Tuning a nanobody against an archaeal 4Fe-4S protein

The starting design is a 126-residue nanobody that sits against its target, an archaeal 4Fe-4S dicluster domain-containing protein, using its framework and its CDR3 loop. All structures and binding effects described here are computed, not measured.

Target: MMEYNLQNMYELHINPSLCVGCGDCATACPHNASLPPEKRGEEENYTIIVRNGKAFVVNQSFCDGCGVCISACGPKAITLKIAR

Starting nanobody: QVQLQESGGGLVQPGSSLRLSCAASGFTFSNYNMHWVRQAPGKGPEWVSIIYSNGNRTNYATSVKGRFSISRDNPSKTLYLQMNSLRPEDSAVYYCARSALPPDYYETIEHAPFYRGQGTQVTVSS

In silico complex, binder last:
Amino acid sequence: MMEYNLQNMYELHINPSLCVGCGDCATACPHNASLPPEKRGEEENYTIIVRNGKAFVVNQSFCDGCGVCISACGPKAITLKIAR
Amino acid sequence: QVQLQESGGGLVQPGSSLRLSCAASGFTFSNYNMHWVRQAPGKGPEWVSIIYSNGNRTNYATSVKGRFSISRDNPSKTLYLQMNSLRPEDSAVYYCARSALPPDYYETIEHAPFYRGQGTQVTVSS
């Protein structure tokens, strides 16, 4: 196995020109969906939220790169970059 | 080619149990994290559970935690979801899904493949 896999950093980008604000990416996100009830009152505990009709990534550090949000997004507004 | 085939769904009463299976082929099953995702009519996909490639770690959506149990058998290339205490809101088509991330990738993935099967219908109705 190549050692640079140990340096993976995930960067999600949601293109606001394509996003329709449906929220499917937020419900598809494993981190969001697994939040305990006591943490659901604060936006900073989520990876992705919907605000003012658009989705945006509030915490890149919670992303594990699984890609479920990309497949959930009908307008294909979401890209994932993996950096070494 | 990557193939995933779900089975085990059905029509059951509230409080019942079901065990879903997913047969995988066309890739090295033991190298990938696997997920269950569900989609109810008129709704977007909802993530349900993950099991890591070696089986050592699992996680669940808050809505199913304590009721659902994910497992895998790497030699038989099979993923499972044990669903207990089923409720009407669990009614959906259930898909198994493979993580899209390639292992040694350092380029942008704009159209990452989302590998899932055709799904198995679970209906919980009184």

Residues are numbered sequentially along each chain, without an antibody numbering scheme. In the binder's framework, P45 rests on target A72, W47 covers target A28, P30 and A33, and A61 also meets A33. Binder T62 hydrogen-bonds to the target backbone from A33 to L35 and to R40, and leans on P37. In CDR3, L101 and I109 lie against target I82, with I109 also pairing backbones with target L80. Binder Y106 meets target Y4, E110 meets target T79, and F114 sits on target V68 and S71.

Each trial mutates the running best, which at first is this design. All mutations are in the binder.

1. Q: Is S99M expected to be affinity-enhancing or affinity-reducing? A: Expected to be reducing, so it is dropped. S99, at the start of CDR3, only grazes target C66. With methionine, the binder has no reliable placement on the target, perhaps because the longer side chain lacks room.

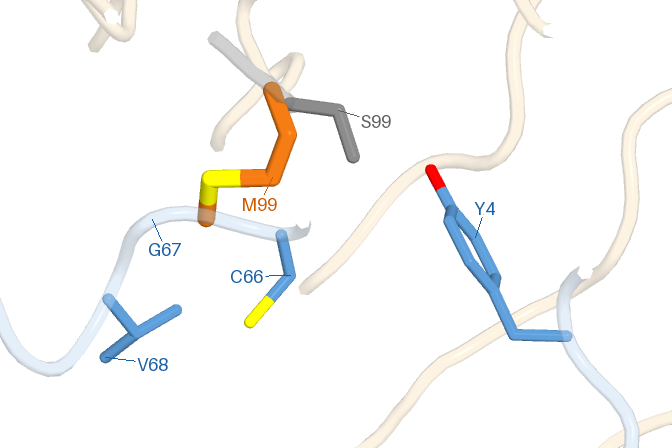
S99M near target Y4, C66, G67 and V68, with the old side chain gray, the new one orange and target residues blue. Only one of the repeated predictions is pictured each time, with dashes for its possible hydrogen bonds; the discussion ignores those that don't recur across predictions.

2. Q: Do N59M, A100E and T108N together reduce binding to the target? A: Yes, they reduce predicted binding, and none is kept. The original contacts are all light: N59 in CDR2 with target S34, A100 with target C66, and T108 with target L80 and K81. The variant has no dependable pose, and the loss cannot be pinned on any one mutation.

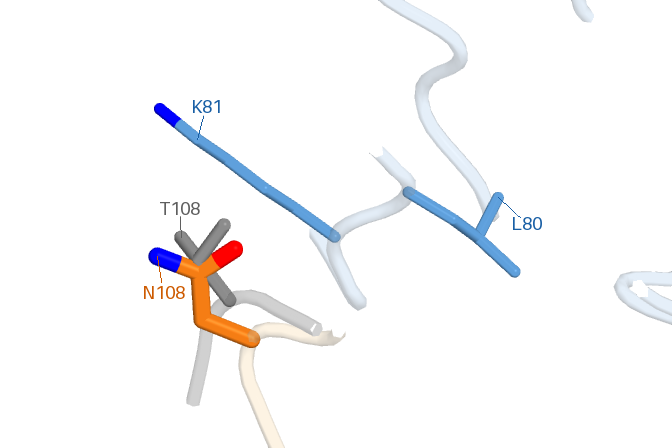
T108N beside target L80 and K81.

3. Q: Will the target be bound less tightly after A100S? A: No, about equally tightly in the prediction, so A100 stays. Alanine brushes target C66, whereas serine hydrogen-bonds to that residue's backbone. Binder H35 also gains contact with target C66 and V68, and binder P45 with target D24. The extra contacts bring no clear benefit, possibly because polar groups must give up bonds to water to form new ones.

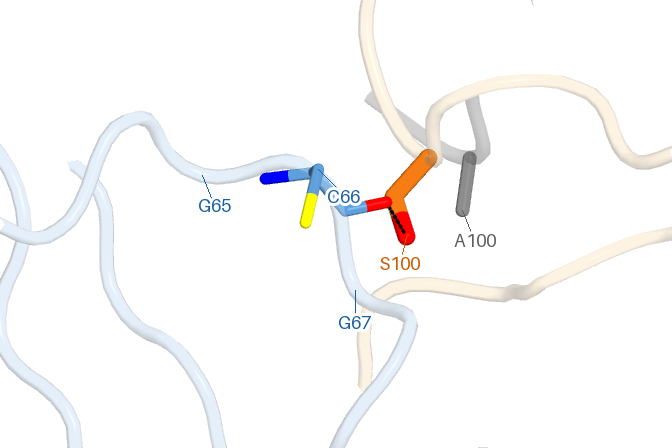
A100S beside target G65, C66 and G67.

4. Q: Is the E107S variant a stronger or weaker binder than the running best? A: Predicted to be stronger, and it becomes the running best. Both residues only skim target I82, so the local contact does not explain the gain. Elsewhere, binder H35 settles on target C66, P45 on target D24, and W47 pairs backbones with target T27, while T62 loses its bond to target L35. A shorter, uncharged residue in CDR3 may let the whole binder seat better.

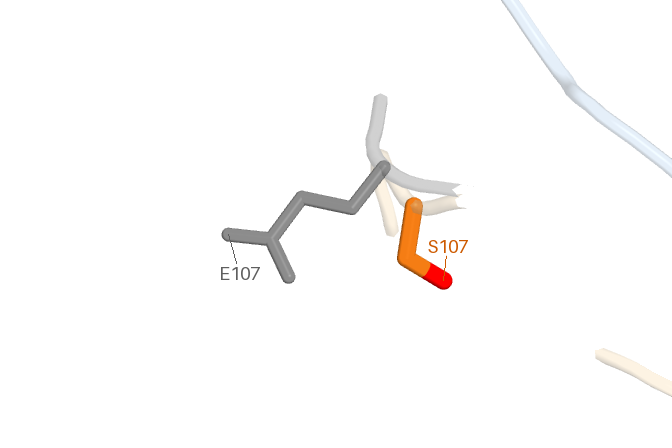
E107S, with no target residue close enough to draw.

5. Q: Should S99Y go into the affinity-maturation round? A: No; it is predicted to undermine binding severely. S99 now rests against target C66, and replacing it with tyrosine leaves no credible bound arrangement. As with methionine, crowding is a plausible cause.

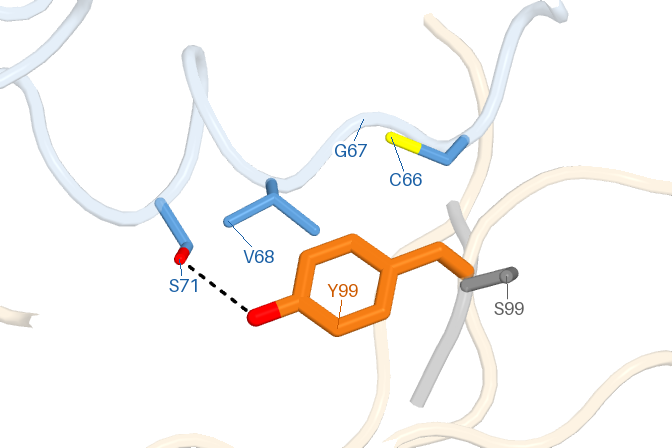
S99Y near target C66, G67, V68 and S71.

6. Q: Quick question: does I50P make the binder bind the target better? A: No, modelled binding is far worse, and I50 stays. This CDR2 residue has only a glancing contact with target D64, yet the proline variant finds no settled pose. Proline restricts the backbone and lacks an amide hydrogen, so it may disturb the nanobody's own structure.

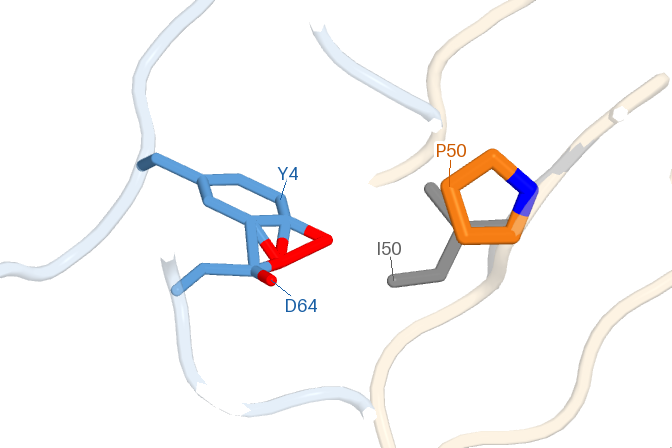
I50P laid onto the earlier design's pose, near target Y4 and D64.

7. Q: Are Y105S, E110I and P113D together expected to be affinity-enhancing or affinity-reducing? A: Expected to be enhancing, and all three are carried forward. Y105 lightly touches target I82 and R84, while S105 brushes only I82. E110 grazes target T79, and I110 has no stable partner in this model. Neither residue at binder position 113 holds a contact. The contacts do not explain the gain, and no single mutation can claim it.

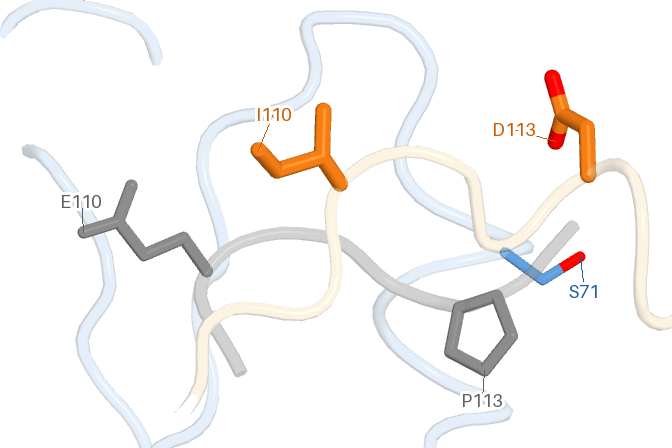
E110I and P113D with target S71, the old binder laid onto the new pose.

8. Q: Does Y106I reduce binding to the target? A: No, predicted binding holds, and the running best keeps Y106. The tyrosine now lies against target I82, whereas isoleucine only just reaches target R84. This suggests that the ring's contact is dispensable.

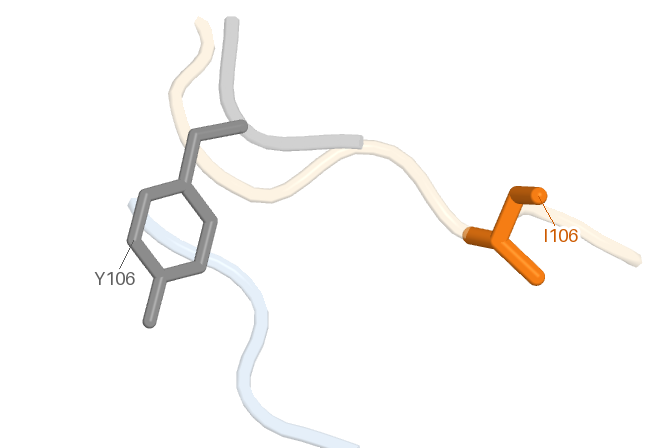
Y106I, with the old binder laid onto the new pose and no target residue near enough to draw.

9. Q: Will the target be bound less tightly after H35I? A: Yes, much less tightly by prediction, so H35 stays. This CDR1 histidine nestles against target C66 and V68, and with isoleucine the binder cannot be placed reliably. A branched hydrocarbon seems a poor substitute for the flat, polar ring, even beside hydrophobic neighbours.

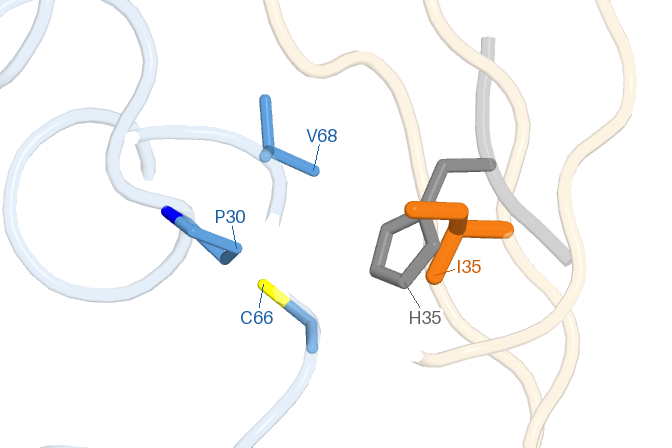
H35I near target P30, C66 and V68.

10. Q: Is the P102E variant a stronger or weaker binder than the running best? A: Predicted to be weaker, so it is set aside. Neither residue holds a contact with the target. Binder L101 gains target Y10 and G65, and T62 gains a hydrogen bond to the backbone of target A33, but H35 loses target C66 and V68. Replacing the rigid proline may rearrange CDR3 at the expense of more valuable packing.

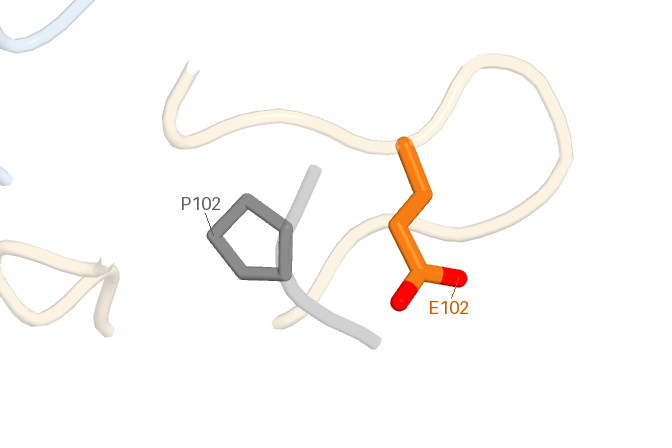
P102E, with the old binder laid onto the new pose and no target residue within drawing range.

11. Q: Should S99G go into the affinity-maturation round? A: Yes; it is predicted to boost binding and joins the running best. Serine and glycine both just skim target C66, so no new contact accounts for the gain. Given the results with methionine and tyrosine, having no side chain may ease a tight fit or free the backbone to bend.

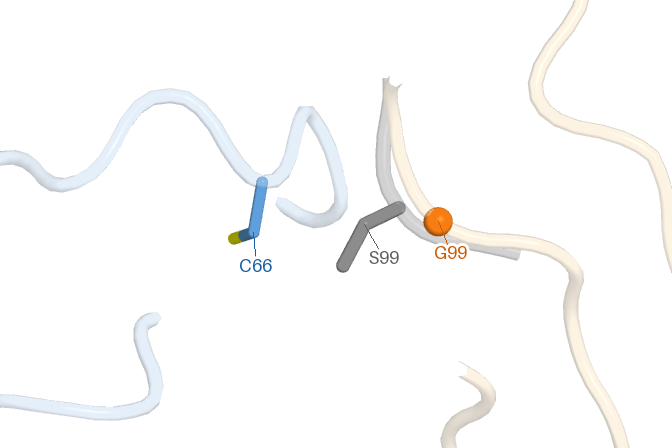
S99G beside target C66.

12. Q: Quick question: does H111V make the binder bind the target better? A: No, computed binding is worse, and H111 stays. Histidine has no lasting contact, whereas valine presses on target I70 and L80 and pairs backbones with L80. These gains do not explain the loss, though they may come at a cost to the loop's shape.

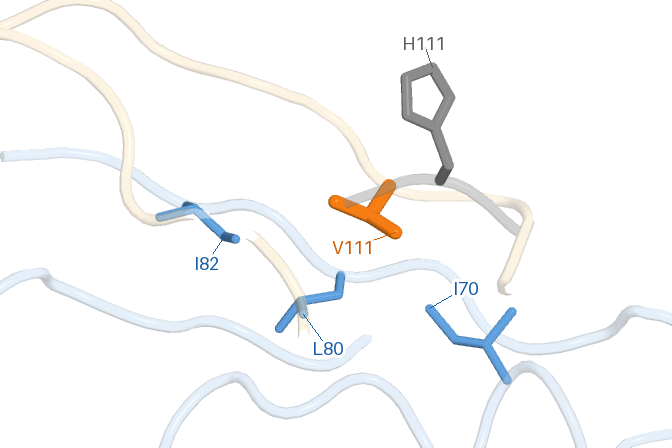
H111V near target I70, L80 and I82.

13. Q: Is S107Y expected to be affinity-enhancing or affinity-reducing? A: Expected to be reducing, so S107 remains. Serine grazes target I82, while tyrosine lies against target A83. Serine has now outperformed both glutamate and tyrosine, which suggests that small size matters more here than added contact.

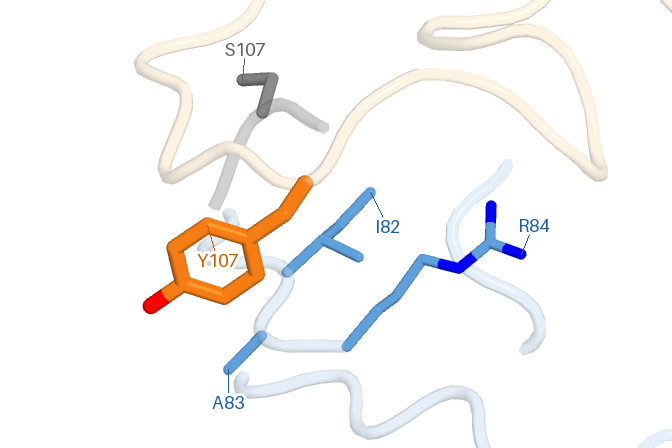
S107Y near target I82, A83 and R84, with the old binder laid onto the new pose.

14. Q: Does F114Y reduce binding to the target? A: Yes, it sharply reduces predicted binding and is discarded. F114 sits on V68 and S71 in a target helix. Tyrosine keeps S71 but loses V68, and the binder shifts position. The added hydroxyl may be hard to accommodate where the plain ring fits.

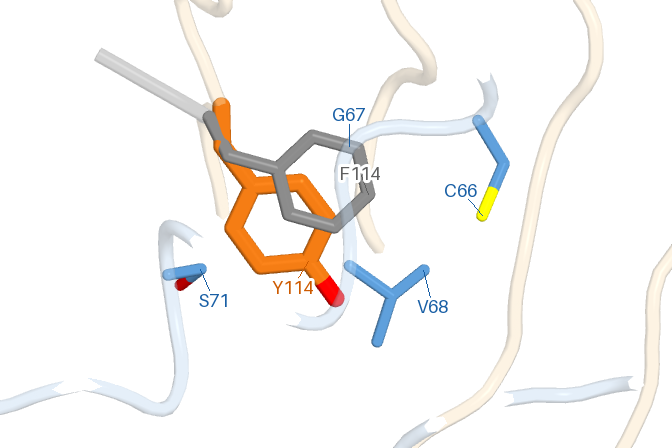
F114Y near target C66, G67, V68 and S71.

15. Q: Will the target be bound less tightly after P103F? A: Yes, it is expected to be bound far less tightly, so P103 stays. Proline lightly touches target N8, Y10 and I82, and phenylalanine makes similarly faint contact with target N5, N8 and R84. The large ring finds no firm seat, and CDR3 may lose a bend that proline supports.

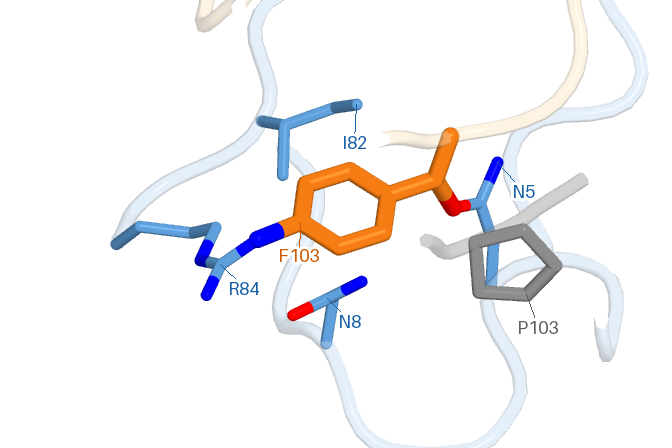
P103F near target N5, N8, I82 and R84, with the old binder laid onto the new pose.

16. Q: Is the G99D variant a stronger or weaker binder than the running best? A: Predicted to be much weaker, so G99 stays. Glycine brushes target C66, while aspartate leaves no trustworthy pose. This fits a cramped site, and burying a charge could add to the penalty.

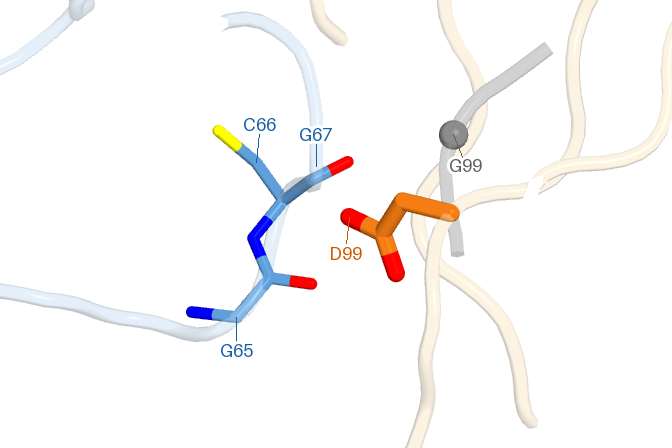
G99D beside target G65, C66 and G67.

17. Q: Should N59Q, I110L and F114W go into the affinity-maturation round? A: No; together they are predicted to undermine binding badly. Q59 grazes target S34 just as N59 does. In the running best, I110 now rests on target L80 and pairs backbones with it, but L110 only skims target T79 and L80. W114 lies against target S71 and hydrogen-bonds to it, yet loses V68. Binder T108 also loses its backbone bond to target I82. Weakened strand pairing and lost helix contact could both contribute, but the mutations' effects cannot be separated.

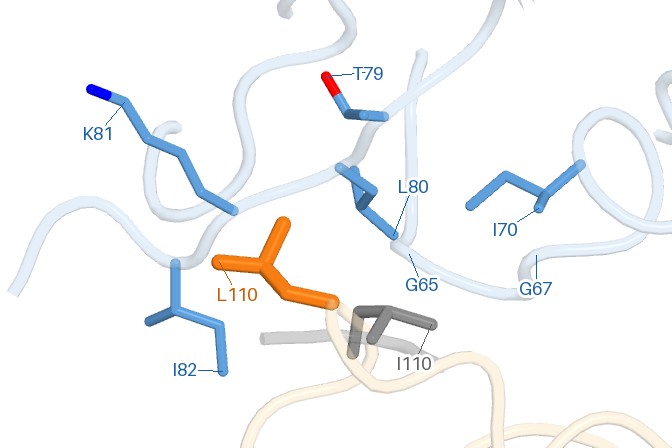
I110L with nearby target residues including I70, T79, L80, K81 and I82.

18. Q: Quick question: does F114S make the binder bind the target better? A: No, predicted binding is far worse, and F114 stays. Serine keeps the contact with target S71 but loses V68, and a new salt bridge from binder R57 to target E3 does not make up the difference. Every replacement tried for F114 loses target V68, which points to that hydrophobic contact as important.

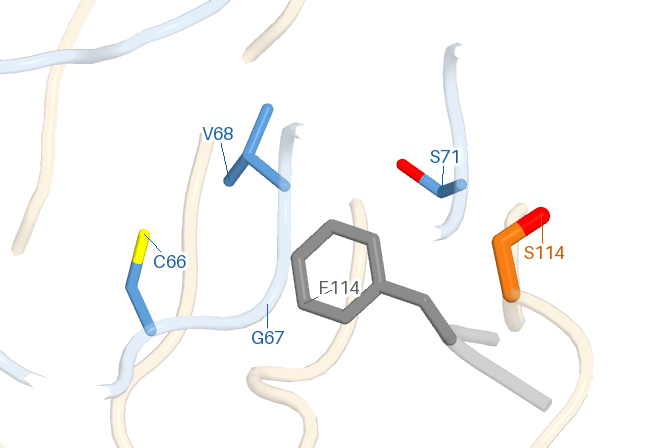
F114S near target C66, G67, V68 and S71.

The overall best design comes from trial 11 and carries S99G, Y105S, E107S, E110I and P113D. It is predicted to bind far better than the starting design, with moderate confidence in the modelled interface.

Final nanobody: QVQLQESGGGLVQPGSSLRLSCAASGFTFSNYNMHWVRQAPGKGPEWVSIIYSNGNRTNYATSVKGRFSISRDNPSKTLYLQMNSLRPEDSAVYYCARGALPPDSYSTIIHADFYRGQGTQVTVSS

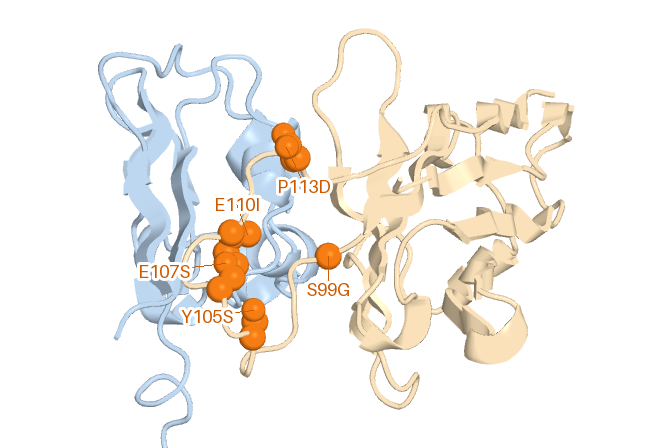
The whole final complex, with the target pale blue, the binder pale orange and the side chains that differ from the start as orange spheres.

So what does this target want from a binder? The predictions favor a framework that lies against the target's helical surface, with P45 on target D24, T27 and A72, W47 on target T27, A28, P30 and A33, A61 on target A33, and T62 hydrogen-bonded along target A33 to L35. These binder positions were never varied, so their role is inferred from contacts alone. CDR3 adds backbone pairing, joining A100 to target C66 and joining T108 and I110 to the target strand at I82 and L80. Binder A112 rests on target I70.

Among the side chains tried, the predictions favor histidine at binder position 35 and phenylalanine at 114, both against target V68. They also favor glycine at binder position 99, a small residue such as serine at 107, and keeping I50, P102 and P103, probably for the binder's own shape. They argue against bulk or charge at 99, valine at 111, and changes that give up target V68 or the strand pairing. Extra contacts alone are a poor guide, since several variants gain them while predicted binding stays level or falls.